Substitutions in a minibinder against a bacterial DUF2314 domain-containing protein

The target is a DUF2314 domain-containing protein from Bacteria, with this sequence: MLSSAVARNDAFPDTFKIPSKERRSSLERGEAVQLLFDIETREAGKLIDRGIDRMWVIVIAVLPRGYQGVLDSDPGTAENLKLFRGDLIEFGPDHICKVDQPPEEFLKKEYGEYFQ
The starting binder is a 73-residue minibinder, with this sequence: MKKEVKAVIEKKEPGVTGIIVLLNGKIIYSTRAFNYEDVKPEVDEENGTLIIKTKKGTEILRLNILKALLKKV

In silico complex, binder last:
Amino acid sequence: MLSSAVARNDAFPDTFKIPSKERRSSLERGEAVQLLFDIETREAGKLIDRGIDRMWVIVIAVLPRGYQGVLDSDPGTAENLKLFRGDLIEFGPDHICKVDQPPEEFLKKEYGEYFQ
Amino acid sequence: MKKEVKAVIEKKEPGVTGIIVLLNGKIIYSTRAFNYEDVKPEVDEENGTLIIKTKKGTEILRLNILKALLKKV
Repeated sequence: MLSSAVARNDAFPDTFKIPSKERRSSLERGEAVQLLFDIETREAGKLIDRGIDRMWVIVIAVLPRGYQGVLDSDPGTAENLKLFRGDLIEFGPDHICKVDQPPEEFLKKEYGEYFQ
Repeated sequence: MKKEVKAVIEKKEPGVTGIIVLLNGKIIYSTRAFNYEDVKPEVDEENGTLIIKTKKGTEILRLNILKALLKKV
């Protein structure tokens, strides 16, 4: 589940910085973003921890009001997470806390089904 | 029971550094640093964070899954 980077920036403007709205709204295929995953860890149905993990997602499609990307981090395979590298994630500009550009060779090599 | 956690570089290519976190030898987290050459990953076990140091600064990533796993063990 994704948390709002805008809301977190509004709450902690001096210590949690995010890219401009224009930058977050003008991404292209092949750019990478960090998103805020609100993760609950459970054991036998009991909540044992909850928090925000920052993970890379690579944009593979630009949608009318957001993006579709592929998860490029592995948060572990604990039975209650159900998140894996390669999973498709839909998100909006308000979820983005960081942007970077992976090398083109990396995209073609690791995500060749999306990049040629 | 002993808990041995560390962060290591798994793979390094031009402009891409793969980083993994190991707990007792098992991979429990992986991520990457893009467009940096001198990446030094560390784990702060007390705070459950992955610290990625570079020549241009330090990024701190919270690893809630790590804190949960350390509590379990």

Everything here, structures and binding effects alike, is computed; none of these binders has been made or tested in a laboratory.

We take the starting design as the first template and change three binder residues at once: I28L + L63I + K71E. What this variant does to binding, relative to the template, is predicted to be a large reduction, so the starting design remains the template. In the template, I28 sits in the third strand and pairs backbone to backbone with the target's G76. L63 and K71 lie in loops and make only slight contact, L63 with the target's D53 and K71 with its I48 and D49. In the variant the modelling finds no trustworthy placement for the binder, so there are no new contacts to compare. One possible factor is charge, since K71E puts an acid where a base had been close to the target's acidic D49, but the three substitutions cannot be separated.

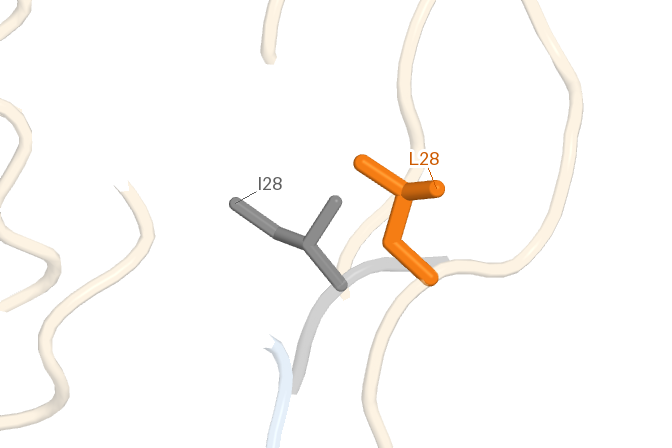
I28L, with the old side chain in gray and the new one in orange; no target residue is close enough to be drawn. Throughout, dashed lines are the polar contacts of just the one model drawn; the discussion ignores those that don't recur across predictions.

The next variant carries a single substitution, I65Q, in the binder's helix. I65Q is predicted to render the binder neither more nor less potent at binding the target, and the template is unchanged. I65 rests against the target's L81, a greasy contact; Q65 lies against the target's T77 instead, and the binder's R62 gains a salt bridge with the target's D53. A plausible reading is that the lost hydrophobic contact and the new polar ones roughly cancel.

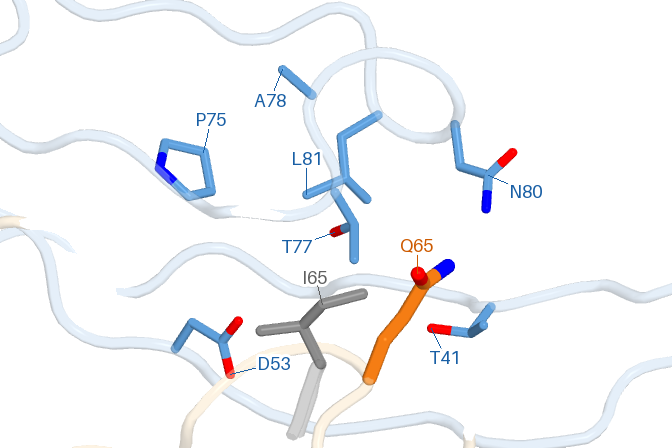
I65Q, with the target's T41, D53, P75, T77, A78, N80 and L81.

Note on V16A + I28V + N64D: predicted binding goes up, and this triple variant becomes the new template. V16, in the second strand, touches the target's P103 and F106; the smaller A16 keeps only F106. V28 makes light contact with the target's G76 and T77, without the backbone pairing that I28 had. At the start of the helix, N64 lies against the target's G51, and its backbone hydrogen-bonds to D53. D64 keeps both contacts, reaches I52 as well, and adds a side-chain hydrogen bond to the backbone of I52, although its negative charge sits close to that of D53. Elsewhere, the binder's I65 now meets the target's I39 and D53, and T31 trades a hydrogen bond with S73 for one with W56. The added hydrogen bond at position 64 may help, but nothing here isolates it from the other two substitutions.

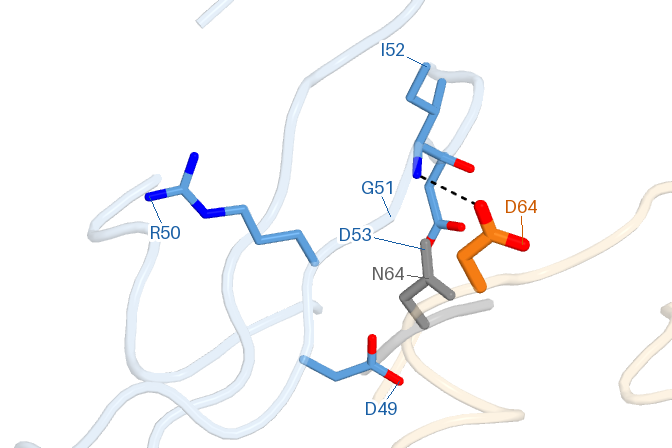
N64D, with the target's D49, R50, G51, I52 and D53.

Now a single substitution in the binder's sixth strand, E59L. For the E59L variant, predicted affinity for the target falls far below the template's, and the template stays. E59 forms a salt bridge with the target's K98. Leucine has no charge and cannot form one, which probably accounts for much of the loss. No dependable placement emerges for the variant, so we cannot say what L59 would touch.

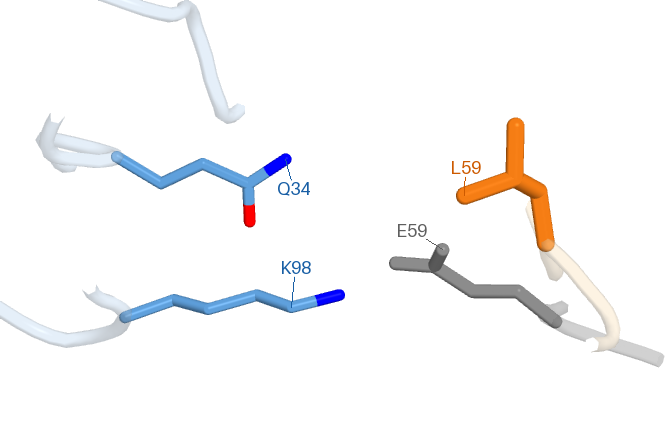
E59L, with the variant laid onto the earlier design's pose, and the target's Q34 and K98.

The P14Y + R32M + E59W variant is predicted to engage the target much less strongly than the template does, and it is set aside. P14, in a loop, only grazes the target's P103. R32, in the third strand, does far more: its side chain forms a salt bridge with the target's D72 and lies against F106, its backbone hydrogen-bonds to W56, and its charge sits near that of R85. E59 holds K98, as before. The variant's position on the target is not resolved. Methionine and tryptophan are both uncharged, so neither salt bridge can form, and that is a likely contributor; P14Y may also play a part.

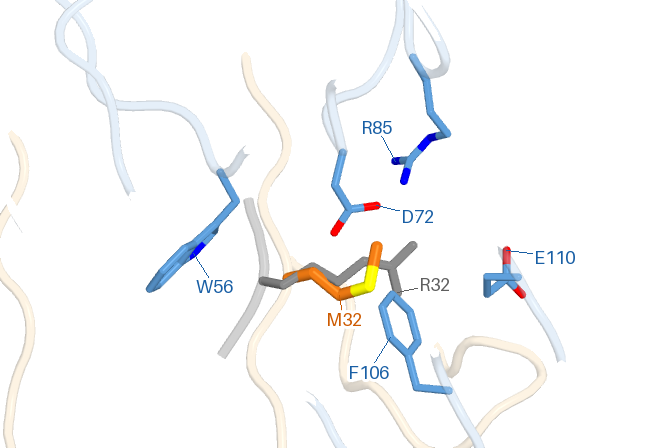
R32M, with the variant laid onto the earlier design's pose, and the target's W56, D72, R85, F106 and E110.

What the G15F + I20H + S30Y variant does to binding, relative to the template, is again predicted to be a large reduction, and the template holds. G15 and I20 are peripheral: F15 still only brushes the target's P103, and H20 loses a faint contact with D74. S30 is central to the third strand. Its side chain hydrogen-bonds to the target's S73 and to the backbone of D74, and its own backbone bonds to S73. Y30 lies across S73, D74 and R85 and keeps a backbone pairing with D74, but the side-chain hydrogen bonds are gone. Tyrosine may simply be too large to replace serine's compact polar contacts, though the other two substitutions could share the blame.

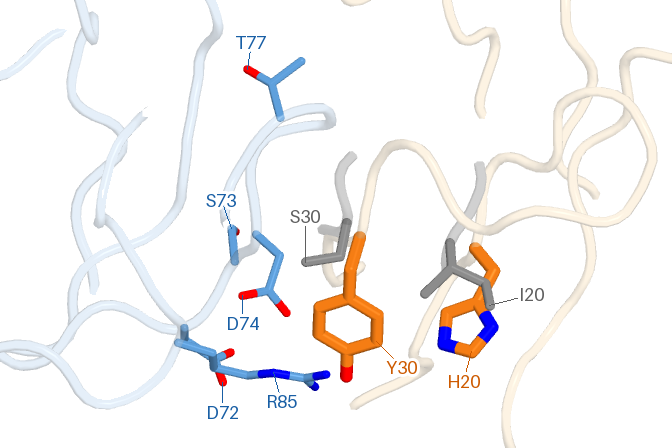
S30Y and I20H, with the target's D72, S73, D74, T77 and R85.

R32N + I65P + L69Y is predicted to render the binder far less potent at binding the target, so the template does not change. N32 keeps the backbone hydrogen bond to the target's W56, the contact with F106 and a hydrogen bond to D72, but being neutral it has no salt bridge. P65 still lies against I39 and D53 and adds T77, yet loses its backbone hydrogen bond to D53. Y69, further along the helix, no longer holds the contact that L69 made with T41. The missing charge at position 32 is one reasonable suspect, and proline's poor fit within helices is another.

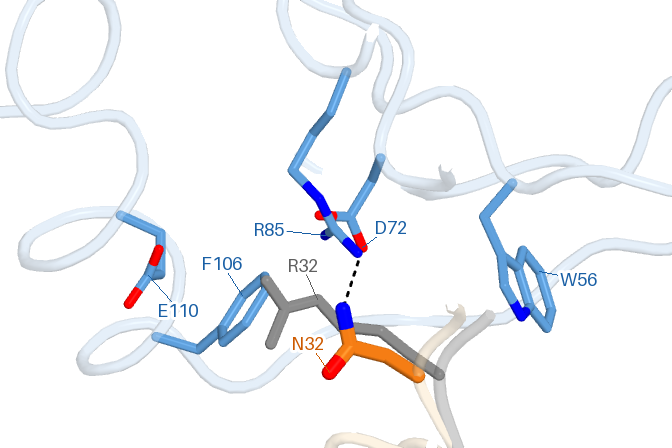
R32N, with the target's W56, D72, R85, F106 and E110.

Note on P14Y + L63R + A68K: predicted binding goes down, plainly though not drastically, and the template stays. At first sight the new contacts look attractive. Y14 reaches the target's E105, F106 and K109, and K68, in the helix where A68 had touched T41 and D49, forms a salt bridge with D53. R63 makes only a faint contact with T15. But the whole binder shifts on the target, and E59 loses its salt bridge with K98, N35 its hydrogen bond to D100, and D64 its contact with G51. The likeliest reading is that the gains do not repay these losses.

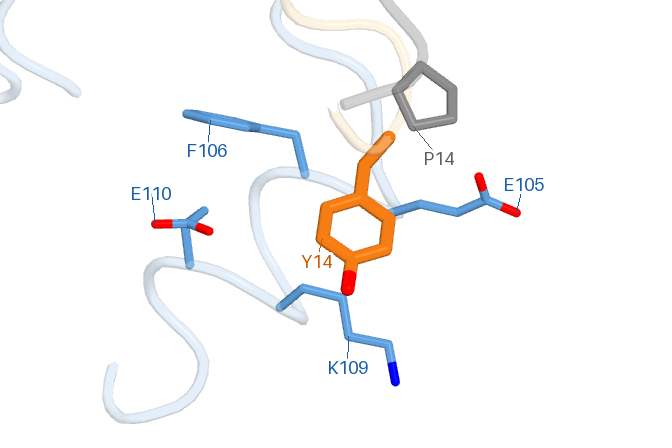
P14Y, with the target's E105, F106, K109 and E110.

For the S30N + F34I + L63F variant, predicted affinity relative to the template falls by a large margin, and the template is kept. S30 makes the hydrogen bonds to S73 and D74 already described. F34, near the end of the same strand, nestles among the target's W56, D100, P102 and F106, while L63 is marginal. The model does not settle on a binding position, so the new contacts are unknown. Isoleucine lacks the aromatic ring that suits neighbors such as W56 and F106, which may matter, but S30N and L63F came along with it.

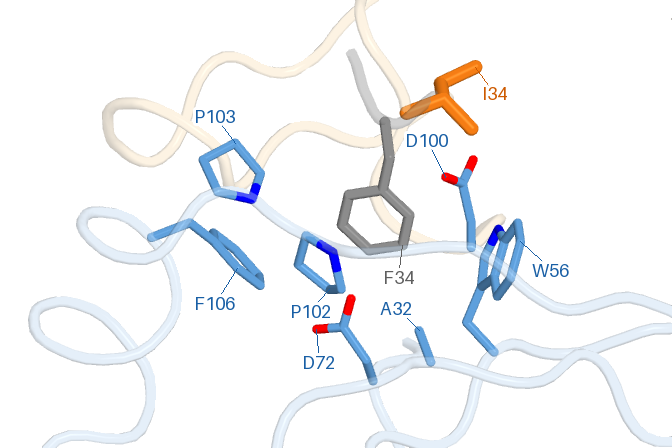
F34I, with the variant laid onto the earlier design's pose, and the target's A32, W56, D72, D100, P102, P103 and F106.

A single substitution, D64I, tests the start of the helix. The D64I variant is predicted to engage the target less strongly than the template does, so D64 stays. I64 still touches the target's G51, along with D49 and R50, and its backbone still bonds to D53. What disappears is the side-chain hydrogen bond to the backbone of I52, which isoleucine cannot make. That is the probable cause, even though R32 gains a salt bridge with the target's E110 in this model.

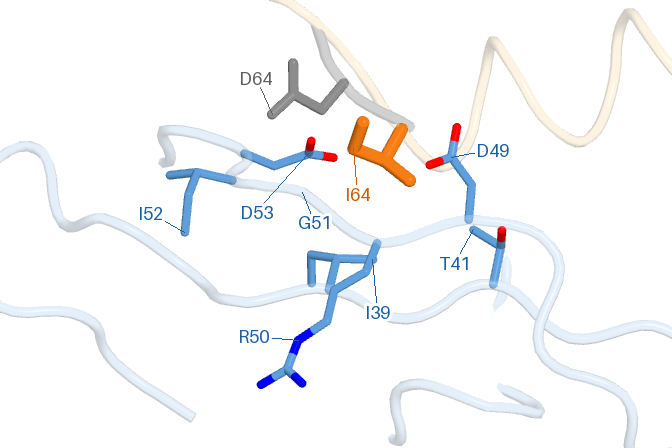
D64I, with the target's I39, T41, D49, R50, G51, I52 and D53.

What the E13L + V28S + A68K variant does to binding, relative to the template, is predicted to be a severe reduction, and the template stands. E13, in a loop, sits close to the like-charged E110 of the target; V28 lightly touches G76 and T77; A68 lies against T41 and D49. The binder's placement is again unresolved. Removing E13's charge should, if anything, ease a repulsion, so the known contacts do not explain the size of the loss.

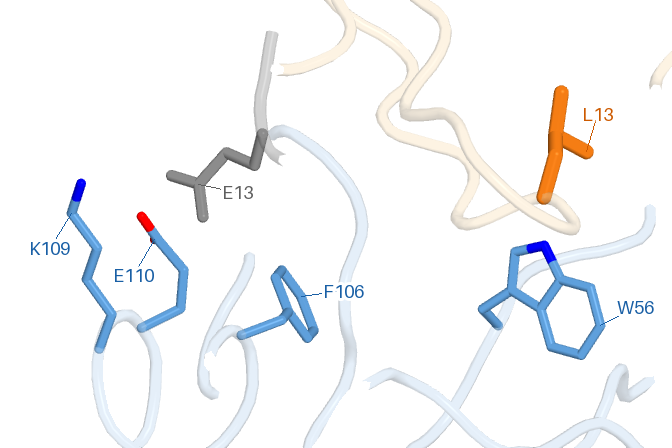
E13L, with the variant laid onto the earlier design's pose, and the target's W56, F106, K109 and E110.

T31I, alone in the third strand, is predicted to render the binder neither more nor less potent at binding the target, and T31 is retained. T31 hydrogen-bonds to the target's W56; I31 lies against the same residue instead. Tryptophan can accept either kind of neighbor, so one contact may stand in for the other.

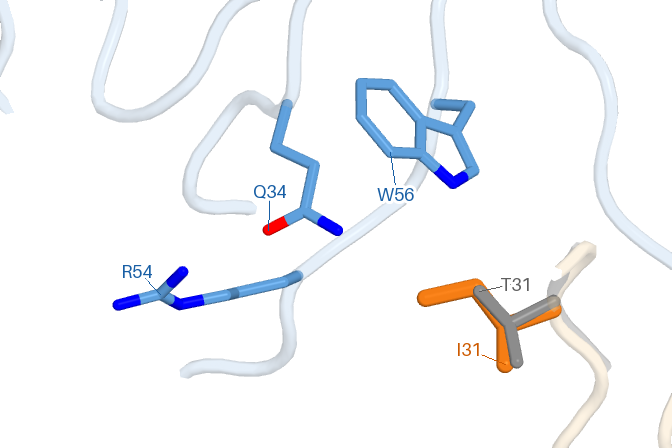
T31I, with the target's Q34, R54 and W56.

Note on E10K + K11L + E59A: predicted binding goes down by a wide margin, and the template is unchanged. E10, in the first strand, sits near the target's D74, a like charge that lysine would reverse. K11, beside it, forms a salt bridge with E110, and E59 forms one with K98. Leucine and alanine can make neither, a plausible reason for the loss, and no reliable placement is found.

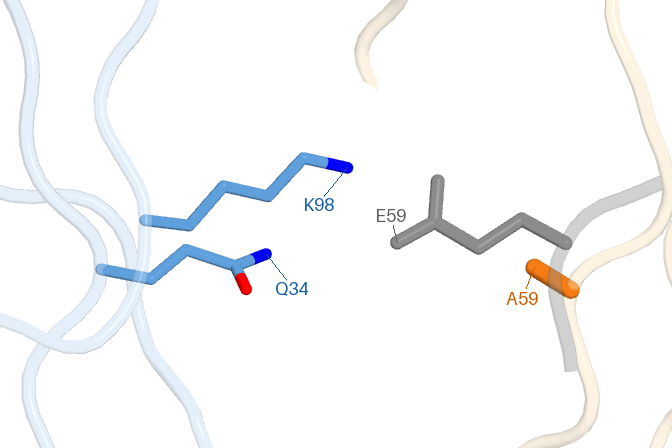
E59A, with the variant laid onto the earlier design's pose, and the target's Q34 and K98.

For the P14R + L61Q + D64E variant, predicted affinity for the target falls relative to the template, and the template remains. R14 still only skims the target's P103, and Q61 swaps a light touch on R54 for one on Q34. E64 keeps D64's contacts with G51, I52 and D53 and even adds a salt bridge with R8. The contacts therefore do not explain the drop, nor do they show which substitution causes it.

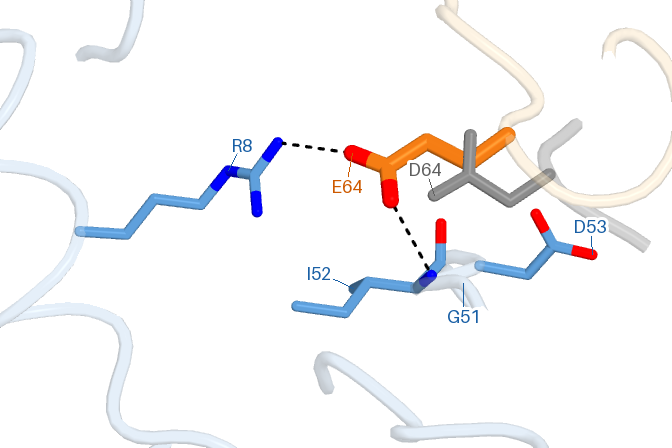
D64E, with the target's R8, G51, I52 and D53.

I65Q returns, this time on a template that already carries A16, V28 and D64. The I65Q variant is predicted to engage the target more strongly than the template does, and it becomes the new template. I65 touches the target's I39 and D53, and its backbone bonds to D53; Q65 touches I39 and T41 and loses that bond. The contacts alone do not account for the gain. Since the same substitution was neutral on the starting design, its value seems to depend on its surroundings.

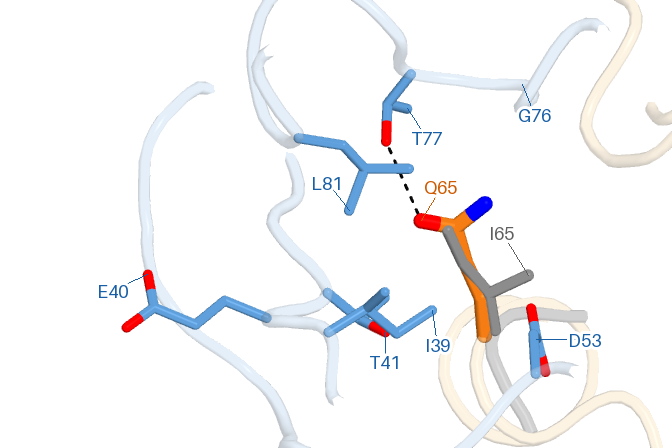
I65Q, with the target's I39, E40, T41, D53, G76, T77 and L81.

With Q65 in place, three more residues change: K3R + Y29W + R62K. What this variant does to binding, relative to the template, is predicted to be a large reduction, and it is not carried forward. Y29, in the third strand, uses its side chain to hydrogen-bond to the backbone of the target's R54. W29 lies against M55 and P75 without that bond, and tryptophan has no hydroxyl to restore it, which may be part of the cause. R3 loses a slight contact with E43, and K62 touches I52 and D53 as lightly as R62 did. T31 also loses its hydrogen bond to W56, but T31I showed that this bond can be replaced at no predicted cost.

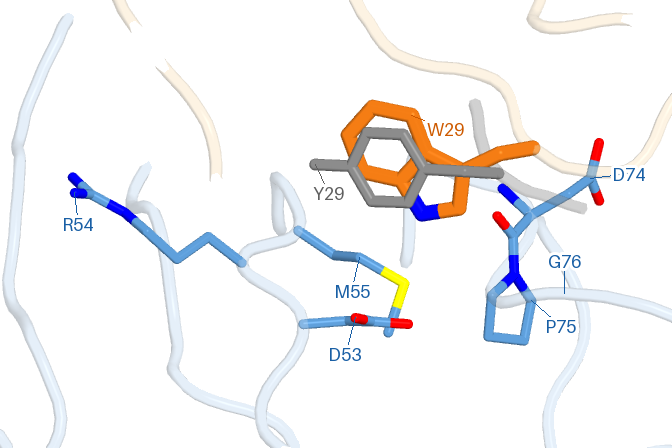
Y29W, with the target's D53, R54, M55, D74, P75 and G76.

The best design overall is therefore the starting binder with V16A + I28V + N64D + I65Q, predicted to bind far better than the starting design: MKKEVKAVIEKKEPGATGIIVLLNGKIVYSTRAFNYEDVKPEVDEENGTLIIKTKKGTEILRLDQLKALLKKV

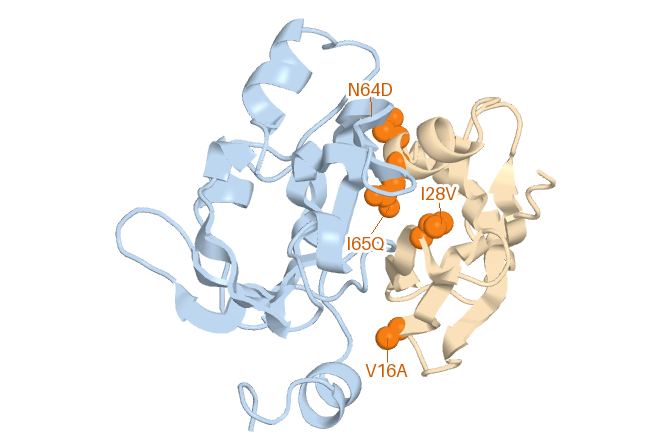
The whole complex, with the target in pale blue, the binder in pale orange, and the side chains that differ from the start as orange spheres.

What does this target want from a binder? The predictions favor a negative charge at position 59, facing the target's K98. This is the firmest lesson, because E59L fails alone and both other variants that lose this charge fail too. They also favor aspartate at position 64, where its side chain bonds to the backbone of I52: isoleucine alone is worse, and glutamate is worse in company. Glutamine at 65 is neutral or helpful depending on context, and position 31 tolerates either threonine or isoleucine.

The rest of the third strand appears to carry much of the interface, but the evidence comes from combined substitutions. It points to keeping a positive charge at 32 for D72, a small hydroxyl side chain at 30 for S73 and D74, an aromatic ring at 34 among W56, P102 and F106, and tyrosine at 29 for the backbone of R54. Valine at 28 and alanine at 16 belong to a favorable set, with no separate proof for either. What the predictions advise against is giving up the charge at 59 or the aspartate at 64, and, more tentatively, placing bulk at 30, proline at 65 or lysine at 68. New contacts at the edge, such as those of Y14, are a poor trade if the binder shifts and loses its central ones.